Q: A phenylalanine sits midway along a strand of this target, a DUF3887 domain-containing protein from unclassified Nitrospirota. How does an 87-residue minibinder meet it?

Target: MKRSLTHLAFALFLLSAAACSSTQPPAAPALQGNKVISTLKDLASFYQKKNLPGFMGRIDESFKDRREFEGTVRSVFSKYDTVQFSVQYSKMFITIEDKGMTRATFNWNSGWESSGGSMLKNSGRAIFVFEPKDARLVSIEGKNPFLPQAIETPKQ

Starting binder: MSLYEEVKEFLEENRDEIVRLAEEGIVIIPITDEIVLAAYLQDGNAVIIVSNPKKAFILIVEYDPDKLIEAMINLVEEFLEDLEAEQ

The predicted pose of the binder on its target:
């Protein structure tokens, strides 16, 4: 006997989802994704405002060479009048593992403008890894978007 | 019929309703007793989630109502393939 049970169950939940009440929401791992997106937005905001304490407050203590990274970012904030970091949120992939360790893969653009008129720009695709408790950044795979070590691009 | 094929058929058969529900709020589709597919809009993007109690995949793409169902189908496929690879 062919069963349309799967289709019936799907149809019933579609009707319930329109109410958005006691229906089964995305599981707890999906809520970690929201924290990660919030941390990404905080990192970008603090970086662009040159708020070093706020920026480093989103970097976990386990981040490799965290103290050296902080010193480098401090130098970047001192050297450049304007620093920018943006995430292409319209093309992002997030995986949340058991226990909540989270990887976000995204395209980014960064820019650094000095008072002398030089401008550095860089872009890339990175994976940021976030710890489960507070979604603090624990590692960057790929080019580090916060460090101006990229090829200088003339502004047109 | 495989679970992937059942989900694909359901999403294609209910395309207009799923698009409407995502535009109005959130659409939530329990695929199994453990796996949930959901979609909603935020800041002009579609946010698509497939999850069970231990894992989740989230895809964020520029919203296009003509491509929403295909994006949902593709994310389900990726999640189910990842579950199979764990075995």
């Amino acid at each position: 006997m062919k069963r349309s049970l799967t289709h019936l169950a799907f149809a019933l939940f579609l009707l319930s989802a329109a109410a958005c009440s006691s229906t089964q929401p995305p599981a707890a791992p999906a809520l970690q994704g929201n924290k990660v997106i919030s941390t990404l937005k905080d990192l970008a905001s603090f970086y662009q405002k040159k708020n070093l304490p706020g920026f480093m407050g989103r970097i976990d203590e386990s981040f490799k060479d965290r103290r050296e990274f902080e010193g480098t970012v401090r130098s970047v904030f001192s050297k450049y009048d304007t620093v920018q970091f943006s995430v292409q949120y319209s093309k992002m992939f997030i995986t949340i593992e058991d226990k909540g360790m989270t990887r976000a893969t995204f395209n980014w653009n960064s820019g650094w403008e000095s008072s002398g008129g030089s401008m550095l720009k860089n872009s890339g695709r990175a994976i940021f890894v976030f710890e489960p408790k507070d979604a603090r950044l624990v590692s960057i795979e790929g080019k580090n978007p916060f460090l101006p070590q990229a090829i200088e691009t003339p502004k047109q | 019929m495989s679970l992937y094929e059942e989900v694909k058929e359901f999403l294609e058969e209910n395309r207009d309703e799923i698009v409407r529900l995502a535009e109005e709020g959130i659409v939530i589709i329990p695929i199994t007793d453990e796996i949930v597919l959901a979609a909603y809009l935020q800041d002009g993007n579609a946010v698509i989630i497939v999850s069970n109690p231990k894992k989740a995949f989230i895809l964020i793409v520029e919203y296009d109502p003509d491509k929403l169902i295909e994006a949902m189908i593709n994310l389900v496929e990726e999640f189910l393939e990842d579950l199979e690879a764990e075995q």

A: All structures and outcomes here are computed, not measured. The binder's Phe57 and Leu75 rest against that residue, Phe93. Its fourth strand pairs with the target through backbone hydrogen bonds: binder Ala56 to Ile96, Ile58 to Ile94, Ile60 to Lys91 and Met92, and Glu62 to Ser90.

Q: I only have budget for changes that improve binding. Does K55E/I60D qualify?

A: It doesn't; predicted binding goes down. Binder Lys55 grazes target Pro29 and Ile96 through Asp98, while Ile60 helps pair the strands. With both acidic, no reliable pose emerges, and either could be responsible.

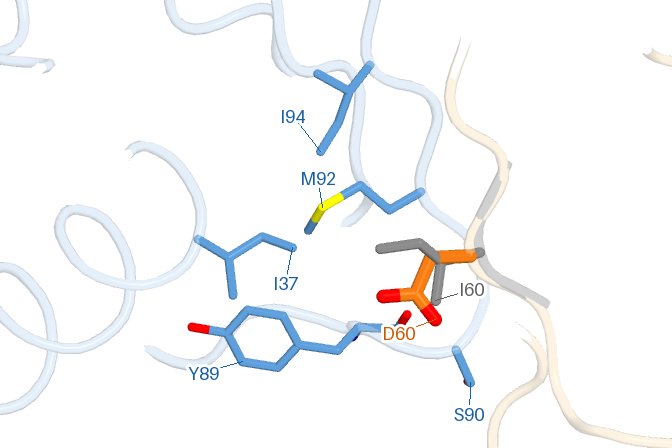
I60D near target Ile37, Met92 and Ile94, with the old side chain gray, the new one orange and target residues blue. Dashes in these pictures mark polar contacts in a single prediction; some don't hold up in repeat predictions, and the text doesn't count them.

Q: Would I58V/I60F make the binder better?

A: Probably not; it looks worse. Binder Ile58 lies against target Ile94 and Ile96, but the variant cannot be placed with confidence. Shrinking one side chain and enlarging its neighbour may spoil the fit, though both remain hydrophobic.

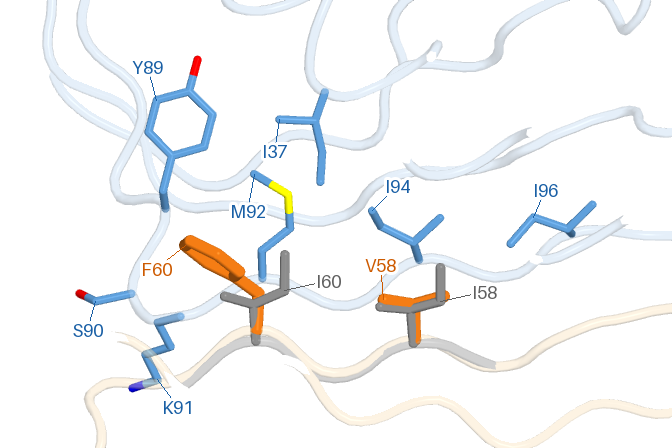
I58V/I60F near target Met92, Ile94 and Ile96.

Q: How does I49V/A56L fare?

A: It is predicted to fare worse. Binder Ile49 contacts target Ala30, and Ala56 nestles against target Pro29 and Ile96. The docking becomes uncertain, perhaps because leucine needs more room or valine falls short.

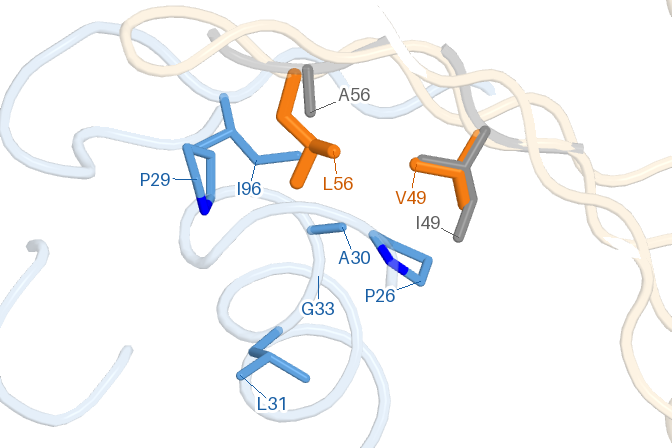
I49V/A56L near target Pro29, Ala30 and Ile96.

Q: True or false: K55I weakens binding.

A: True, as modelled. No dependable pose remains, although binder Lys55 makes only light contacts. Its positive charge may suit the target's acidic Glu97 and Asp98.

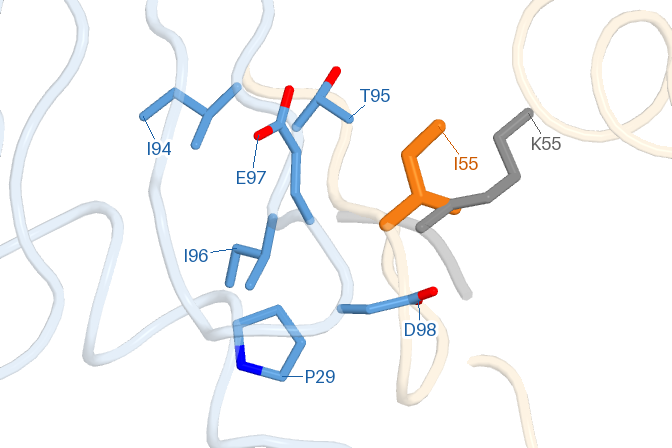
K55I near target Glu97 and Asp98.

Q: Does I26V/K55E earn a place in my budget?

A: It doesn't; computed binding drops, with no clear placement. Binder Ile26 only brushes target Ala17 and Pro26. Glutamate at binder position 55 might repel the target's acids, but this round doesn't isolate it.

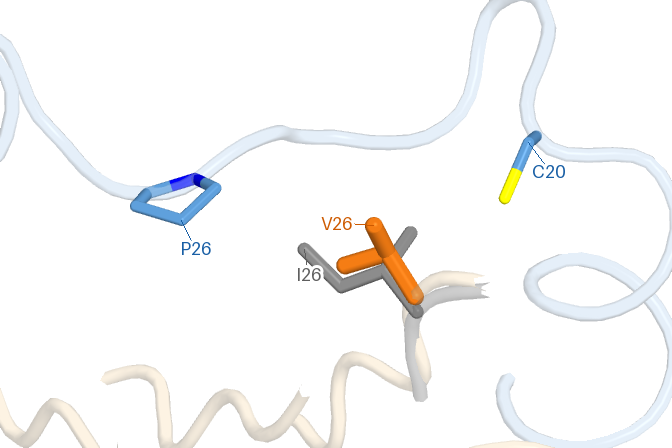
I26V near target Cys20 and Pro26.

Q: Would I58F/I60S be an improvement?

A: Probably not; it looks worse. Both binder isoleucines bond to the target's backbone, and without them the complex is uncertain. Their branched side chains favor strands, so replacing them may loosen the pairing.

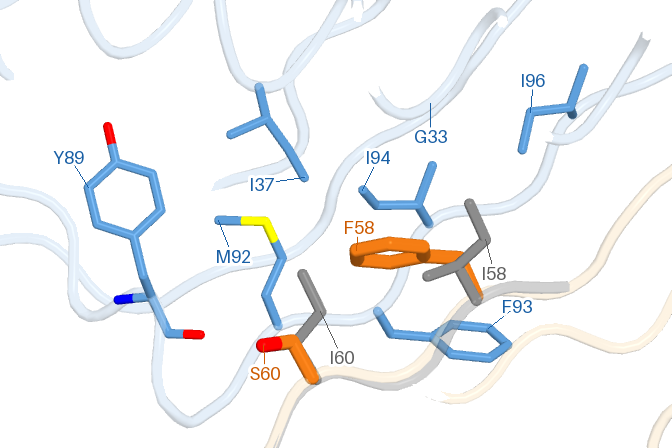
I58F/I60S near target Ile37, Met92 and Ile94.

Q: How does L21N/I60S compare with the working design?

A: It fares worse in the prediction, with no convincing pose. Binder Leu21, in the first helix, has no lasting target contact. Asparagine there might disturb the fold, or serine might weaken the pairing strand.

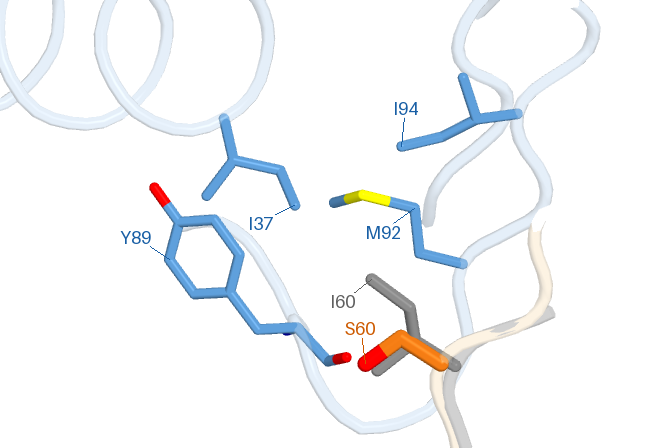
I60S near target Ile37, Tyr89 and Met92.

Q: True or false: I60D alone costs binding.

A: True, it is expected to bind less well. Pairing with target Lys91 and Met92 is no longer reliably modelled. Aspartate is a poor strand former, and since the serine and phenylalanine variants also lose, isoleucine's shape may matter alongside its hydrophobicity.

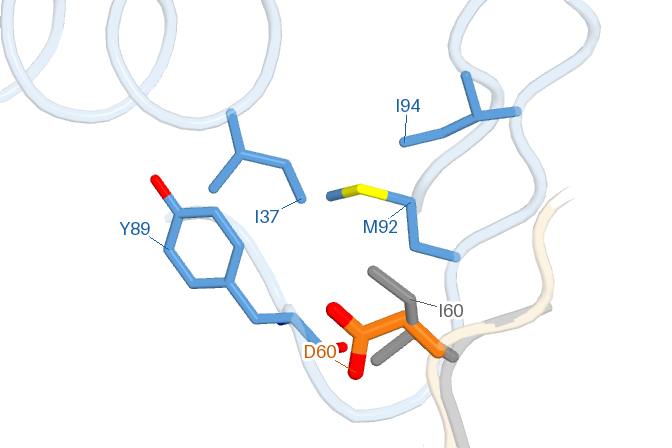
I60D near target Tyr89, Met92 and Ile94.

Q: Does P30N qualify for the budget?

A: It qualifies; predicted binding goes up, and it becomes the working design. Binder Pro30 has no regular target contact, whereas Asn30 skims target Phe10; binder Lys54 also stops resting against target Asp98. Those contacts explain little, though removing proline may help the binder's first strand.

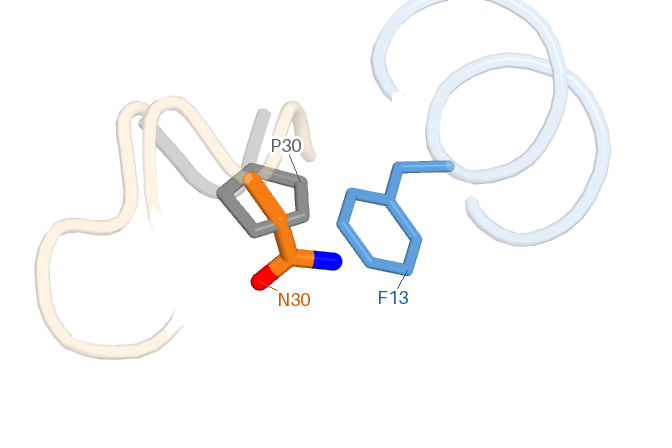
P30N near target Phe13.

Q: Would I31L/A56Y help?

A: Probably not; it looks far worse, with no trustworthy pose. Binder Ile31 is a loop residue without a consistent target partner. Tyrosine may be too large for Ala56's place against target Pro29 and Ile96.

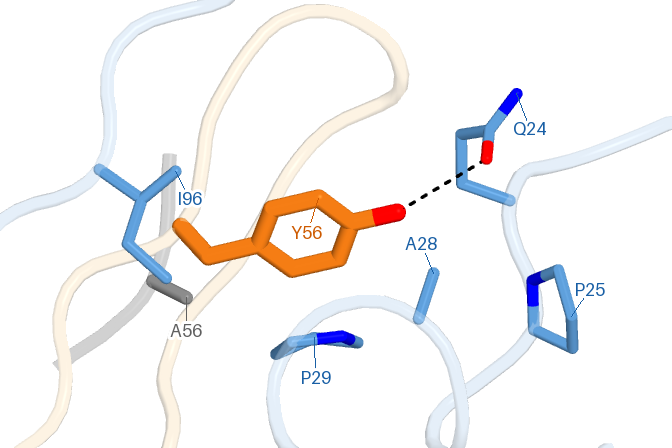
A56Y near target Pro29 and Ile96.

Q: How does P53N/A56I fare?

A: Far worse, by prediction. Binder Pro53 lightly touches target Pro29 and Asp98 from the loop before the fourth strand. The pose becomes doubtful, possibly through a looser loop or crowding at binder position 56.

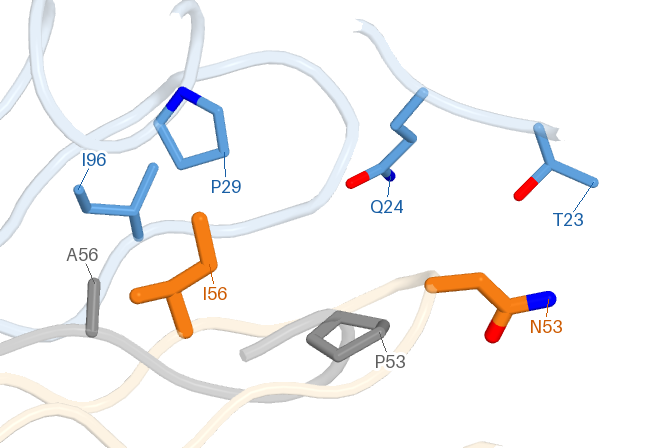
P53N/A56I near target Gln24, Pro29 and Ile96.

Q: True or false: A56F/L75K binds less well than the working design.

A: True, far less well as computed, and without a settled pose. Lysine puts a charge where binder Leu75 covers target Phe93, while phenylalanine adds bulk beside target Pro29 and Ile96. Either could disrupt the hydrophobic fit.

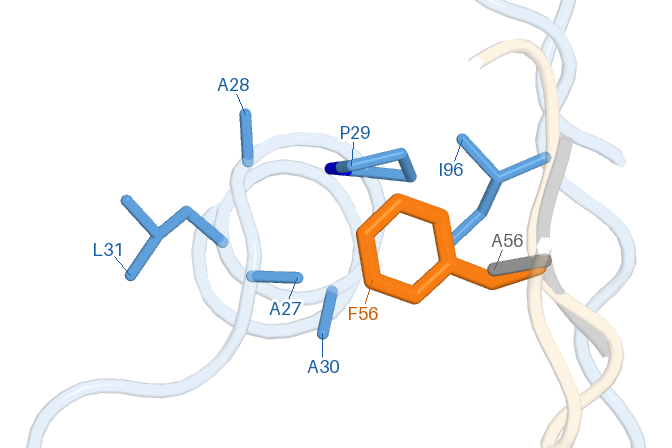
A56F near target Pro29, Ala30 and Ile96.

Q: Is V27F/N30L worth paying for?

A: It isn't; predicted binding falls steeply, and the placement is unreliable. In the binder's first strand, Val27 has no stable target contact and Asn30 only grazes target Phe10, so the contacts don't explain the loss.

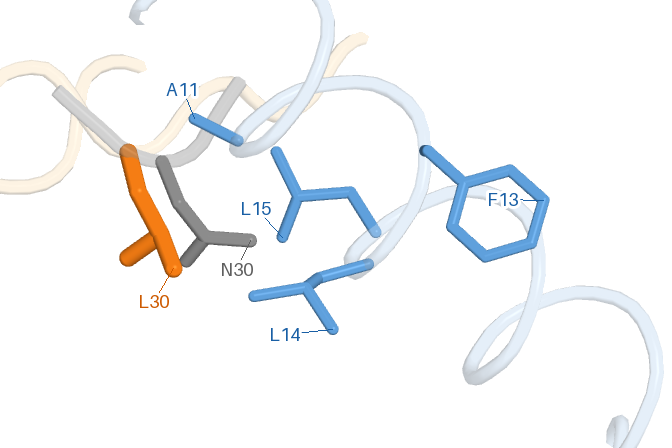
N30L near target Phe13 and Leu14.

Q: Would L3M/I28P make the binder better?

A: Probably, yes; it looks far better, and both changes join the working design. Neither binder position, in the first helix and first strand respectively, holds a target contact before or after. The pose moves, but the contacts don't reveal why or which change matters.

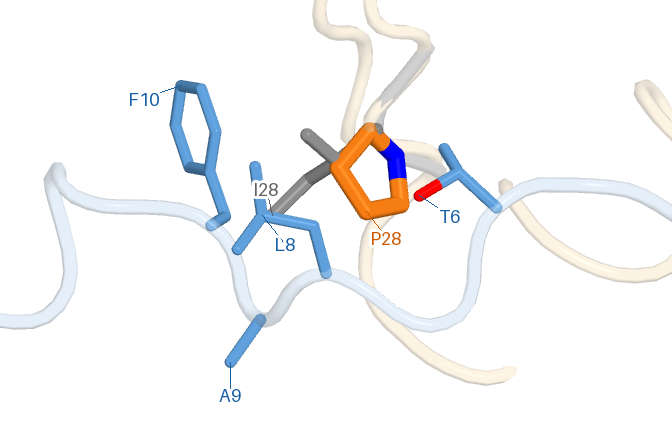
I28P near target Leu8, Ala9 and Phe10.

Q: How does I49A/F57L do?

A: It is modelled to fare far worse. Binder position 49 loses target Ala30, and Leu57 keeps target Phe93 but loses Thr95. The binder shifts, bringing its Ile60 against target Ile37, which apparently cannot make up for the smaller side chains.

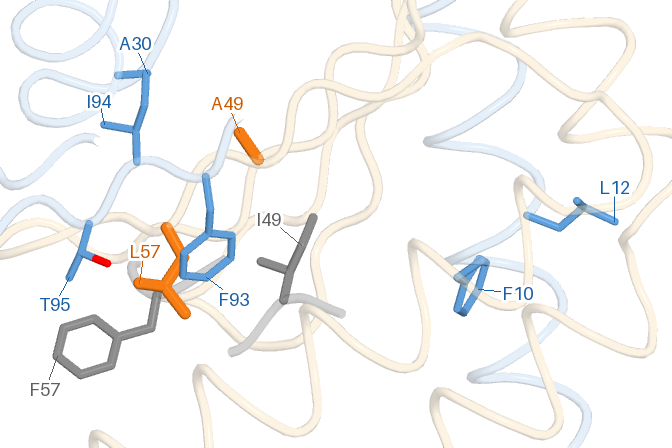
I49A/F57L near target Ala30, Phe93 and Thr95.

Q: True or false: M1P/A71D weakens binding.

A: False; it is predicted to bind far better, and both changes carry forward. Neither the binder's first residue nor position 71, in its second helix, steadily touches the target in either form. The pose adjusts and binder Ile58 leaves target Ile96, none of which explains the gain.

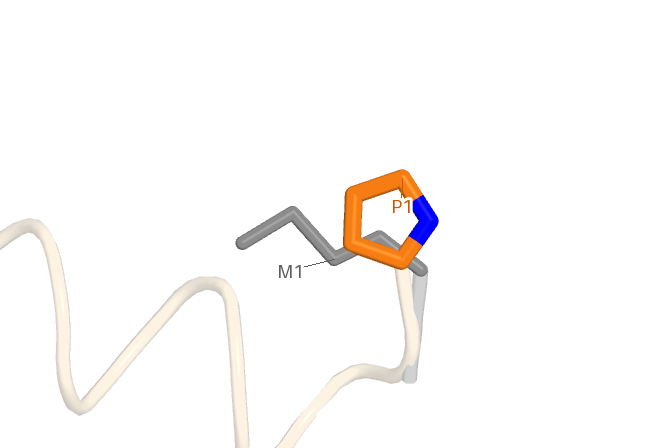
M1P, with no target residue close enough to draw.

Q: Does F57I/I58F make the budget?

A: It doesn't; expected binding drops sharply. Binder Ile57 keeps target Phe93 but loses Thr95. Binder Phe58 trades target Pro29 for Ala30 and Gly33, and still touches Ile94 but loses that backbone bond.

As the binder repositions, its Tyr40 hydrogen-bonds to target Asn34, its Asp43 forms a salt bridge with target Lys41, and its Glu86 escapes the like charge of target Glu97. However, binder Asn45 and Glu62 both lose target Ser90. Strand pairing seems to matter more than those polar gains.

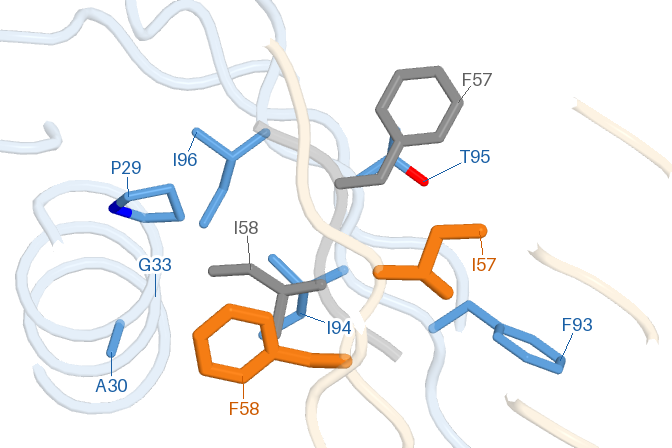
F57I/I58F near target Gly33, Phe93 and Ile94.

Q: Would P28W/K54N improve it?

A: Probably not; it looks far worse, with no credible pose. Binder Lys54 bonds through its backbone to target Asp98 and, in the working design, rests against it again; binder Pro28 has no firm contact. Losing the positive charge or adding tryptophan's bulk could be the cause.

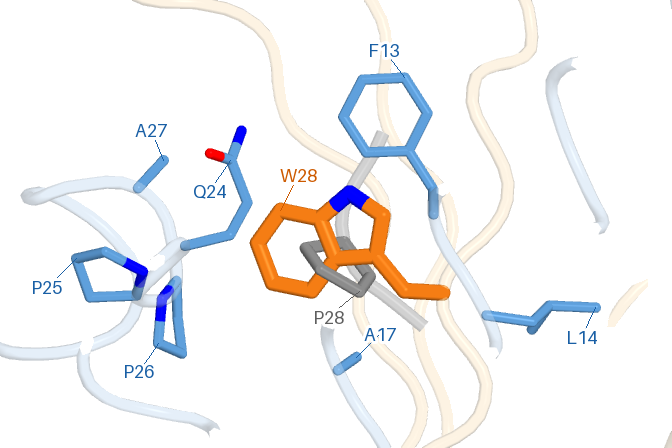
P28W near target Phe13, Leu14 and Pro26.

Q: Which design comes out best overall?

A: The one carrying M1P/L3M/I28P/P30N/A71D. It has a confidently modelled interface and is predicted to bind far better than the start.

Final binder: PSMYEEVKEFLEENRDEIVRLAEEGIVPINITDEIVLAAYLQDGNAVIIVSNPKKAFILIVEYDPDKLIEDMINLVEEFLEDLEAEQ

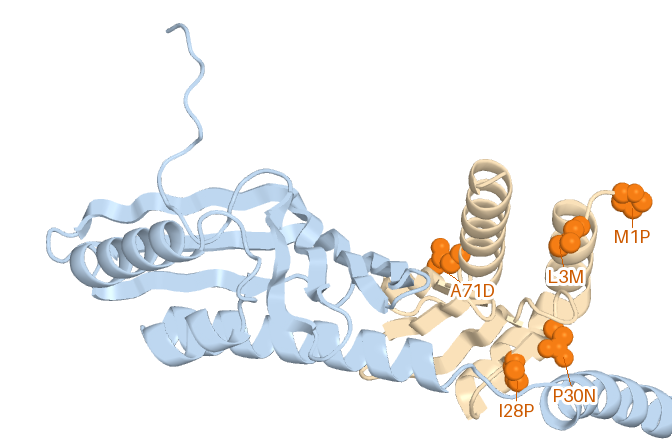
The final complex, with the target pale blue, the binder pale orange and side chains that differ from the start as orange spheres.

Q: So what does this target want from a binder?

A: The predictions favor backbone pairing along target Ser90 to Asp98, through binder Lys54, Ala56, Ile58, Ile60 and Glu62. Around that, they favor a small side chain at binder position 56, isoleucines at 58 and 60, aromatic Phe57 and hydrophobic Leu75 against target Phe93, and Ile49 reaching target Pro29 and Ala30. Binder lysines at 54 and 55 appear to suit target Glu97 and Asp98.

They disfavor bulk at binder position 56, polar residues at 60 or 75, removing those lysines, and trimming 49 and 57, though most of that is inferred from paired changes. The predicted gains all come from changes outside this core, with its residues left intact.